The target is the CBS domain-containing protein YhcV from Anaeromyxobacter, or possibly one domain of it.

Target sequence: MTCDELMTRDVLSVRPLERVDAVARRMRDENLGFAPVCTDDGRPVGAVTDRDIALRVCAEDRRAGRTHVEEIMTRELLTCRAEDDVRSAEERMEGRRKHRILVLDREGRLAGVISLADLAAREDAARAMQTIRRVVERERRT

Starting minibinder: SKKKKKKKEKKLKKFLKELRELIELFKEINPDKKEEGEELEKKLDKLESAGIQNMDAYREIFVKLAEIFFN

Predicted complex (target, then binder):
């Protein structure tokens, strides 16, 4: 099974200069906790979560309407290619203890996202269980 | 065949054991979502006591767990 076959395709992405309050409202309205941050040509440059907003904006008493996503986004991205075997993506998620991996097309543009929830829903259940357990157990040890 | 049924039943029991362990781990790590984890355990108990042998029924519980804790 390739990453292309398993990934979620209709991924809501945001731009680096979008304001955090607008992004937070979109996350609320779309019931999303995660958004890739992409340039105009669709290349990912970061990612932002609702936890990032809580910790890096709210906990810092910053004004969300005056803060750009690029100021608080995570710049270290975990990526794979659409043609990669899903097992390779899982190994990268386990090794980096990441709940999500970005799937890129041949031009390096965002094609989709694979989350641990996607693995649970779409991969063999026993295999997905093994992967999720390894990620969670490695997080707990850190 | 009887051999295939026994192998499928053993695989399901292993999956159920691991799923219960995973729910407990998630409740431990996420105390604010402990009630959601307990609700999933109750659903698992109901299916198991009803003798359901279909992996897909238990998979729905696993998917819900992952959605609660990883989405």
């Amino acid at each position: 099974m390739t990453c292309d076959e398993l990934m979620t395709r209709d991924v809501l992405s945001v731009r680096p200069l979008e304001r955090v309050d607008a992004v937070a409202r979109r996350m609320r309205d779309e019931n999303l906790g995660f958004a890739p941050v992409c340039t105009d040509d669709g290349r990912p440059v970061g990612a932002v979560t609702d936890r990032d907003i809580a910790l890096r904006v709210c906990a810092e008493d910053r004004r969300a309407g005056r803060t750009h996503v690029e100021e608080i986004m995570t710049r270290e991205l975990l990526t794979c290619r659409a043609e990669d075997d899903v097992r390779s993506a899982e190994e990268r998620m386990e090794g980096r203890r990441k709940h999500r991996i970005l799937v890129l097309d041949r031009e390096g543009r965002l094609a989709g996202v694979i989350s641990l929830a996607d693995l649970a829903a779409r991969e063999d259940a026993a295999r997905a269980m093994q992967t999720i357990r390894r990620v969670v157990e490695r997080e707990r040890r850190t | 065949s009887k051999k295939k049924k026994k192998k499928k039943e053993k695989k399901l029991k292993k999956f159920l054991k691991e799923l219960r362990e995973l729910i407990e781990l998630f409740k431990e790590i996420n105390p604010d979502k402990k009630e959601e984890g307990e609700e999933l355990e109750k659903k698992l108990d109901k299916l198991e006591s009803a003798g359901i042998q279909n992996m897909d029924a238990y998979r729905e519980i696993f998917v819900k767990l992952a959605e609660i804790f990883f989405n």

All structures here were predicted, and every outcome was computed from the modelled interface rather than measured.

## Step 1: L16→I/F70→Y

The binder mutations L16→I/F70→Y made the design more likely to bind, by the model, and it became the parent for the next step. On helix 3, F70 had rested against target H99, L116, I132 and V136. Tyrosine kept all but I132 and added a hydrogen bond to target E139, while binder R59 lost one to the backbone of target A121. Position 16 made no steady contact in either form, so the new hydroxyl was the likelier cause, though it was not tested alone.

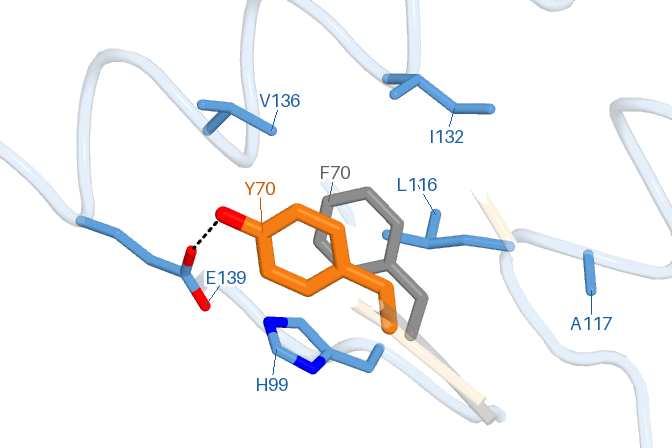
F70→Y near target H99, L116, V136 and E139, with the old side chain gray, the new one orange and target residues blue. These views use one predicted model apiece and draw its polar contacts as dashes; the text follows the consensus of the predictions, so the two can differ.

## Step 2: F26→H/A66→G/E67→L

With F26→H/A66→G/E67→L, predicted binding became far less likely, and the parent stayed. Binder A66 had sat against target A117, which glycine only grazed. H26 brushed target I132 and V136, and L67 held no steady contact. Binder R59 also lost its hydrogen bonds to the backbone of target A120 and E123. Glycine may have loosened helix 3, but the blame could not be divided among the mutations.

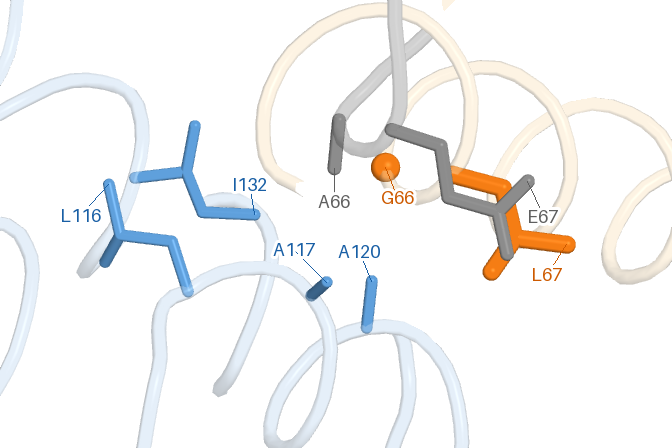
A66→G/E67→L beside target L116, A117, A120 and I132.

## Step 3: F15→Y/L22→E/F62→M

The model rated F15→Y/L22→E/F62→M far less likely to bind, and it was discarded. In the parent, F15 and L22 on helix 1 and F62 on helix 3 had all gathered around target M129. The variant could not be placed reliably on the target. A glutamate in that hydrophobic cluster was a plausible culprit, since burying a charge is costly.

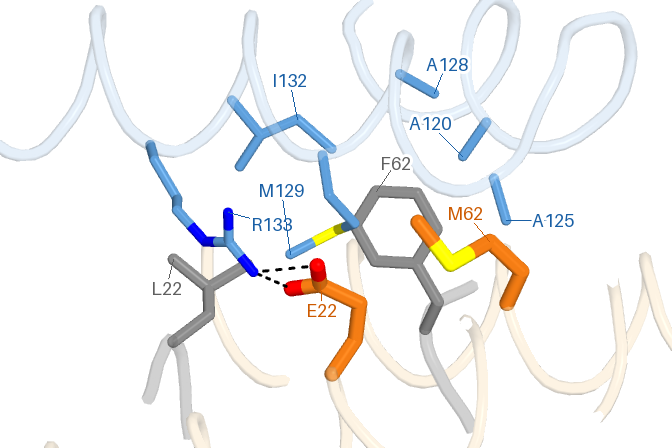
L22→E/F62→M with target A120, M129, I132 and R133.

## Step 4: F62→L

F62→L raised the modelled likelihood of binding and was carried forward. Leucine kept the ring's contacts with target A120, M129 and I132, giving up A128. Elsewhere, binder M55 now reached target A125, and binder A66 reached target L116. The smaller side chain may have let helix 3 settle more comfortably against the target.

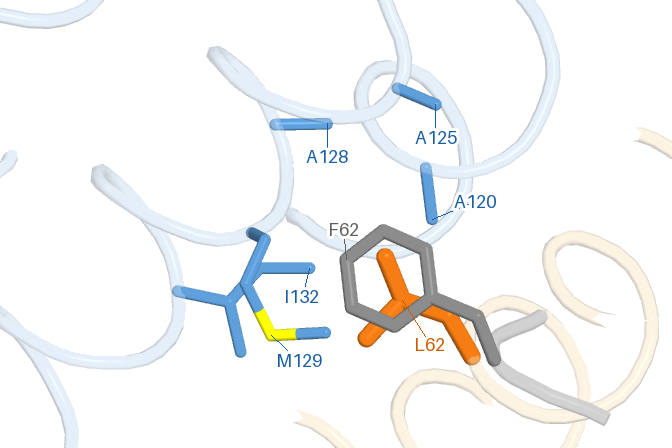
F62→L among target A120, A128, M129 and I132.

## Step 5: L62→M

L62→M left the design about as likely to bind, by the model, so leucine stayed. Methionine touched the same target residues plus A125 and A128, yet the wider reach brought no benefit. Either flexible hydrophobic side chain seemed to suit the site, which suggested that methionine had not been the main problem in step 3.

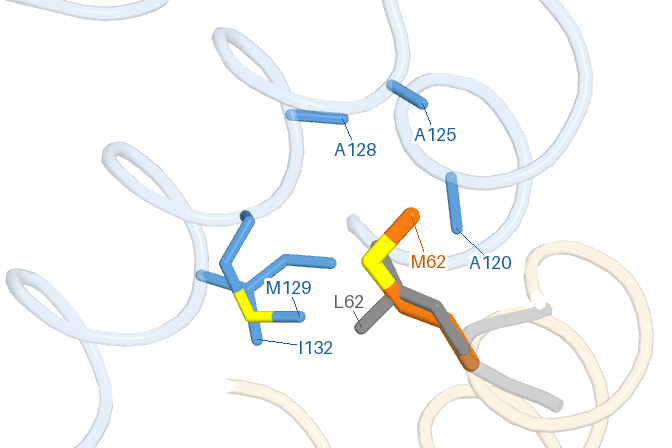
L62→M among target A120, A125, A128, M129 and I132.

## Step 6: L62→A

After L62→A, binding was predicted to be far less likely, and the mutation was dropped. Leucine had spanned target A120, M129 and I132, whereas the alanine variant had no dependable placement. A methyl group was presumably too small for a space that leucine, methionine and phenylalanine could each fill.

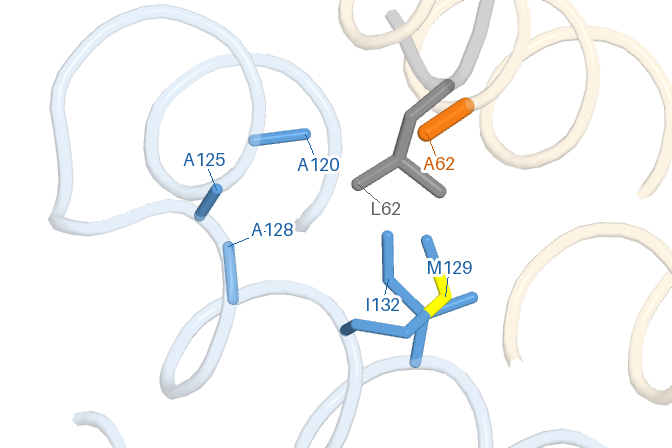
L62→A with target A120, M129 and I132.

## Step 7: F15→H/E28→K

F15→H/E28→K, both on helix 1, lowered the predicted chance of binding and were not kept. Histidine still lay against target A125 and M129, but lysine lost the salt bridge that E28 had made with target R140, and binder M55 left target A125. The broken charge pair offered one explanation, and a more polar ring on a hydrophobic patch offered another.

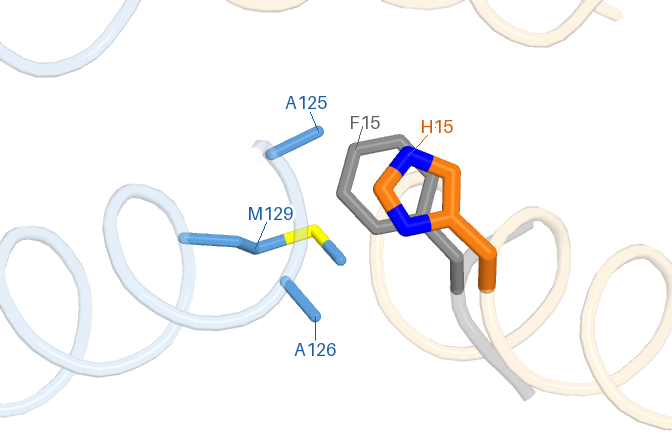
F15→H next to target A125, A126 and M129.

## Step 8: R59→L

The R59→L variant was far less likely to bind, by the model, and was set aside. From helix 3, arginine had hydrogen-bonded to the backbone of target A120 and E123 while leaning on A125. With leucine, no trustworthy complex emerged. Backbone carbonyls near the end of a helix often lack partners, and leucine's inability to donate side-chain hydrogen bonds probably explained the loss.

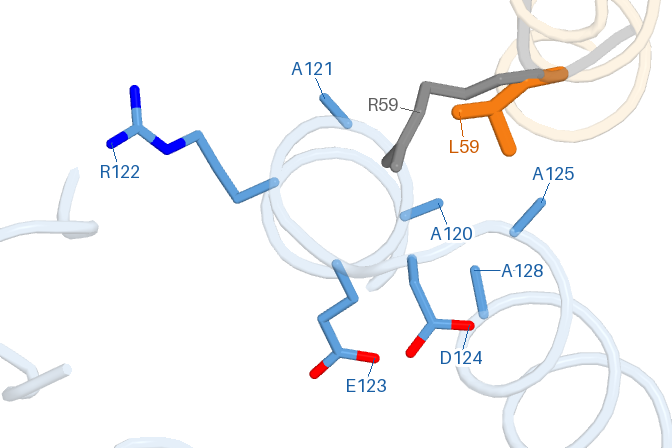
R59→L with target A120, A121, E123 and A125.

## Step 9: E36→A/E48→Q

E36→A/E48→Q made little difference to predicted binding, and the parent was retained. Both positions lay on helix 2, without steady target contact before or after. Binder E18 exchanged a backbone hydrogen bond to target R133 for a salt bridge with the same residue, to no evident advantage.

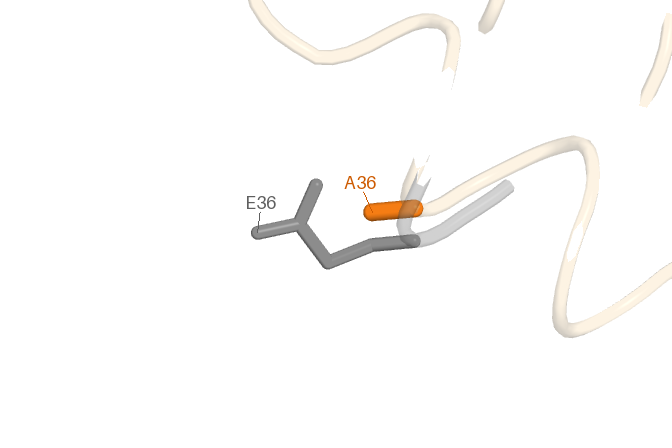
E36→A, with no target residue close enough to be drawn.

## Step 10: E18→R

E18→R sharply reduced the modelled likelihood of binding and was rejected. Both side chains, on helix 1, touched target M129, but the backbone hydrogen bond to target R133 disappeared. That was a small visible change for so large a drop. Repulsion between the new arginine and R133 was a reasonable inference.

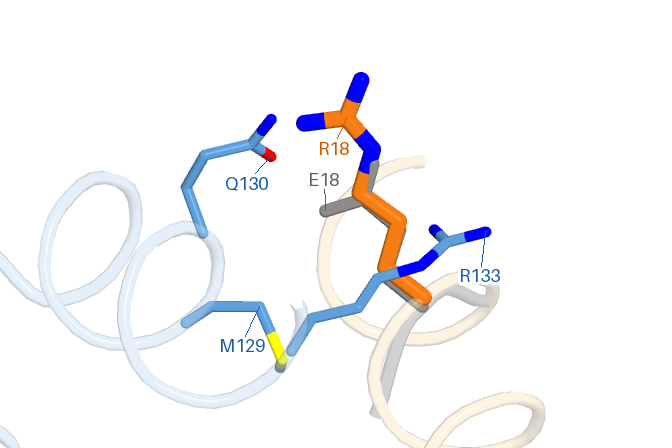
E18→R near target M129, Q130 and R133.

## Step 11: K11→A

The model found K11→A neither more nor less likely to bind, so the parent stood. This helix 1 lysine had only skimmed target A126, and alanine made no lasting contact. The position appeared to lie at the rim of the interface and contribute little.

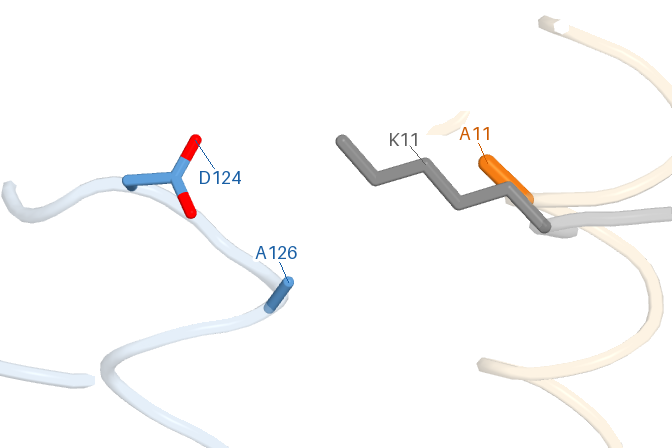
K11→A near target D124 and A126.

## Step 12: E38→N/A66→V/E67→K

E38→N/A66→V/E67→K gave a design more likely to bind, by the model, and it became the parent. Valine kept alanine's contacts with target L116 and A117 and extended to I132. K67 rested on target A117, which glutamate had only brushed, while position 38 stayed off the interface. Binder R59 gained target A121, and binder L22 lost target V136. Fuller hydrophobic packing along helix 3 may have helped, although no mutation was isolated.

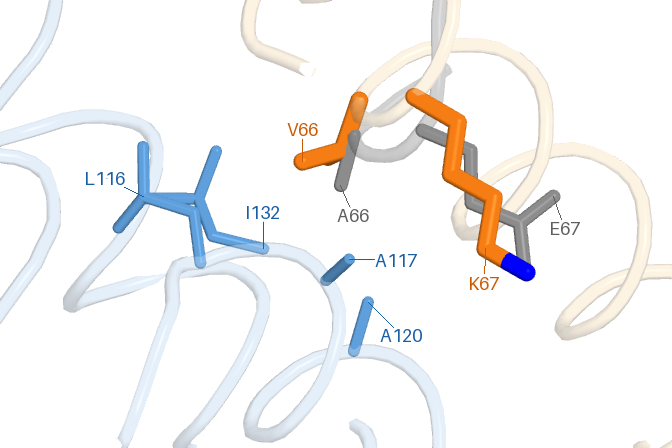
A66→V/E67→K beside target L116, A117, A120 and I132.

## Step 13: F15→R/F26→L/L62→I

Predicted binding was far less likely with F15→R/F26→L/L62→I, and none of the mutations was kept. In the parent, F15 had covered target A125 and M129, F26 had met I132 and V136, and L62 had touched A120, M129 and I132. The model could not settle on a position for the variant. A charge at 15, a smaller residue at 26 or altered branching at 62 could each have disturbed this hydrophobic face.

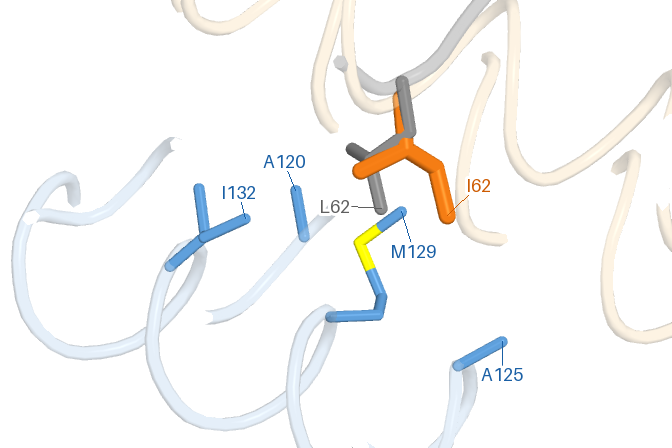
L62→I with target A120, A125, M129 and I132.

## Step 14: F15→W/V66→P

With F15→W/V66→P, the computed chance of binding held roughly level, and the parent was unchanged. Tryptophan stayed on target A125 and M129 and added a hydrogen bond to the A125 backbone. Proline kept target L116 and A117 but lost I132, which binder L22 now touched. Proline usually strains a helix, so a gain and a cost may have cancelled, or both mutations may have been neutral.

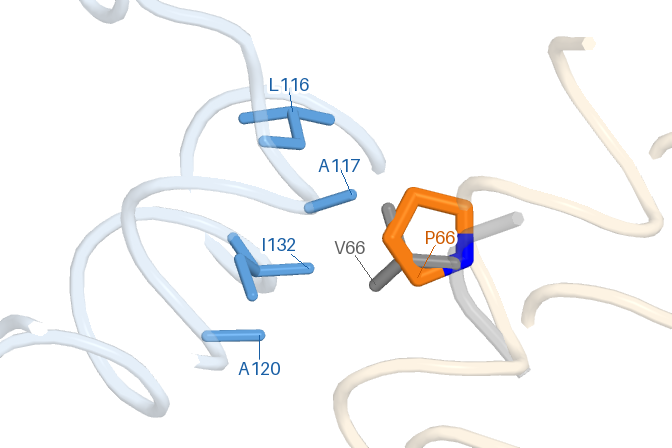
V66→P beside target L116, A117, A120 and I132.

## Step 15: E39→K

E39→K had no appreciable effect on predicted binding and was not adopted. Neither residue at this helix 2 position engaged the target steadily. Binder E18 lost its backbone hydrogen bond to target R133 without penalty, which supported charge as the explanation for step 10.

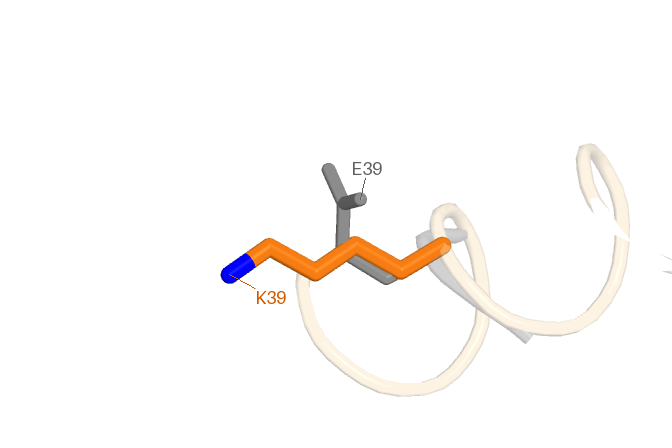
E39→K, with no target residue near enough to show.

## Step 16: N38→D/K67→R

The N38→D/K67→R design was about as likely to bind as the parent, by the model, and did not replace it. Position 38 remained out of contact. Arginine touched target A117 more lightly than lysine had, and binder Y70 slipped off target L116, but these shifts were apparently tolerated.

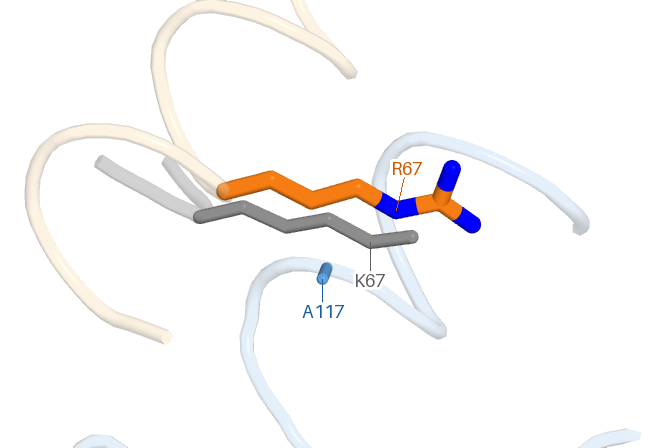
K67→R beside target A117.

## Step 17: F26→V/F69→K

F26→V/F69→K made binding more likely in the model, and both mutations were kept. F26 had lain against target I132 and V136, whereas valine only grazed V136. On helix 3, F69 had made no steady contact, but lysine lay along target V136 and formed a salt bridge with E139. Binder L22 also regained target V136. The new charge pair was an attractive explanation, though the smaller residue at 26 may have made room for it.

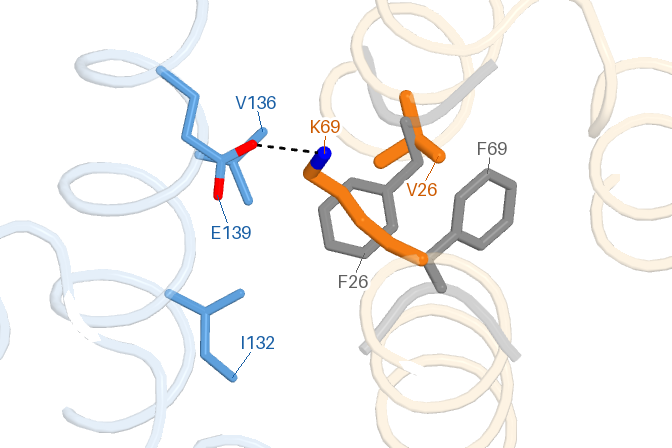
F26→V/F69→K near target I132, V136 and E139.

## The resulting design

The design from step 17 was the best overall and, by the model, far more likely to bind than the start. It carried L16→I/F26→V/E38→N/F62→L/A66→V/E67→K/F69→K/F70→Y.

Final sequence: SKKKKKKKEKKLKKFIKELRELIELVKEINPDKKEEGNELEKKLDKLESAGIQNMDAYREILVKLVKIKYN

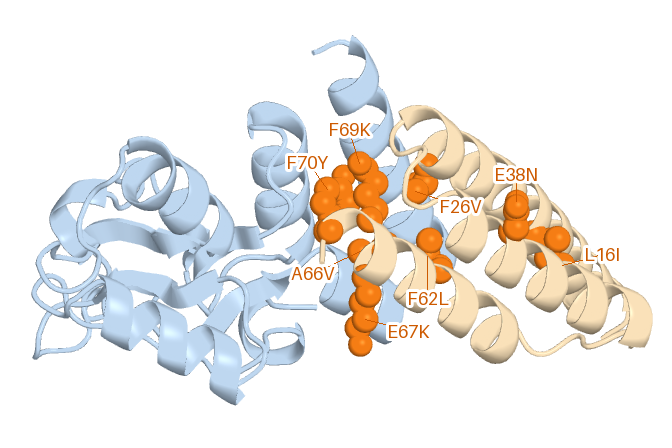
The final complex, with the target pale blue, the binder pale orange and side chains that differ from the start as orange spheres.

## What the predictions favored

The predictions favored a hydrophobic face on binder helices 1 and 3, covering target L116, A117, A120, A125, M129, I132 and V136. Binder position 62 did best with leucine or methionine. Around it, the best design had an aromatic ring at 15, leucines at 19, 22 and 25, and valines at 63 and 66.

At the edges, the favored side chains complemented the target's polar groups. Single mutations gave the clearest support for binder R59, which hydrogen-bonded to the target backbone, and E18, near target R133. Binder E21 and E28 paired with target R133 and R140, and binder K69 and Y70 both engaged target E139, although these were never tested individually.

The predictions argued against alanine at binder position 62, leucine at 59 and arginine at 18. Combined mutations also cast suspicion on charges at 15 or 22, lysine at 28 and glycine at 66, so the safer choice was to keep the center filled and nonpolar, with acidic side chains facing target R133 and R140.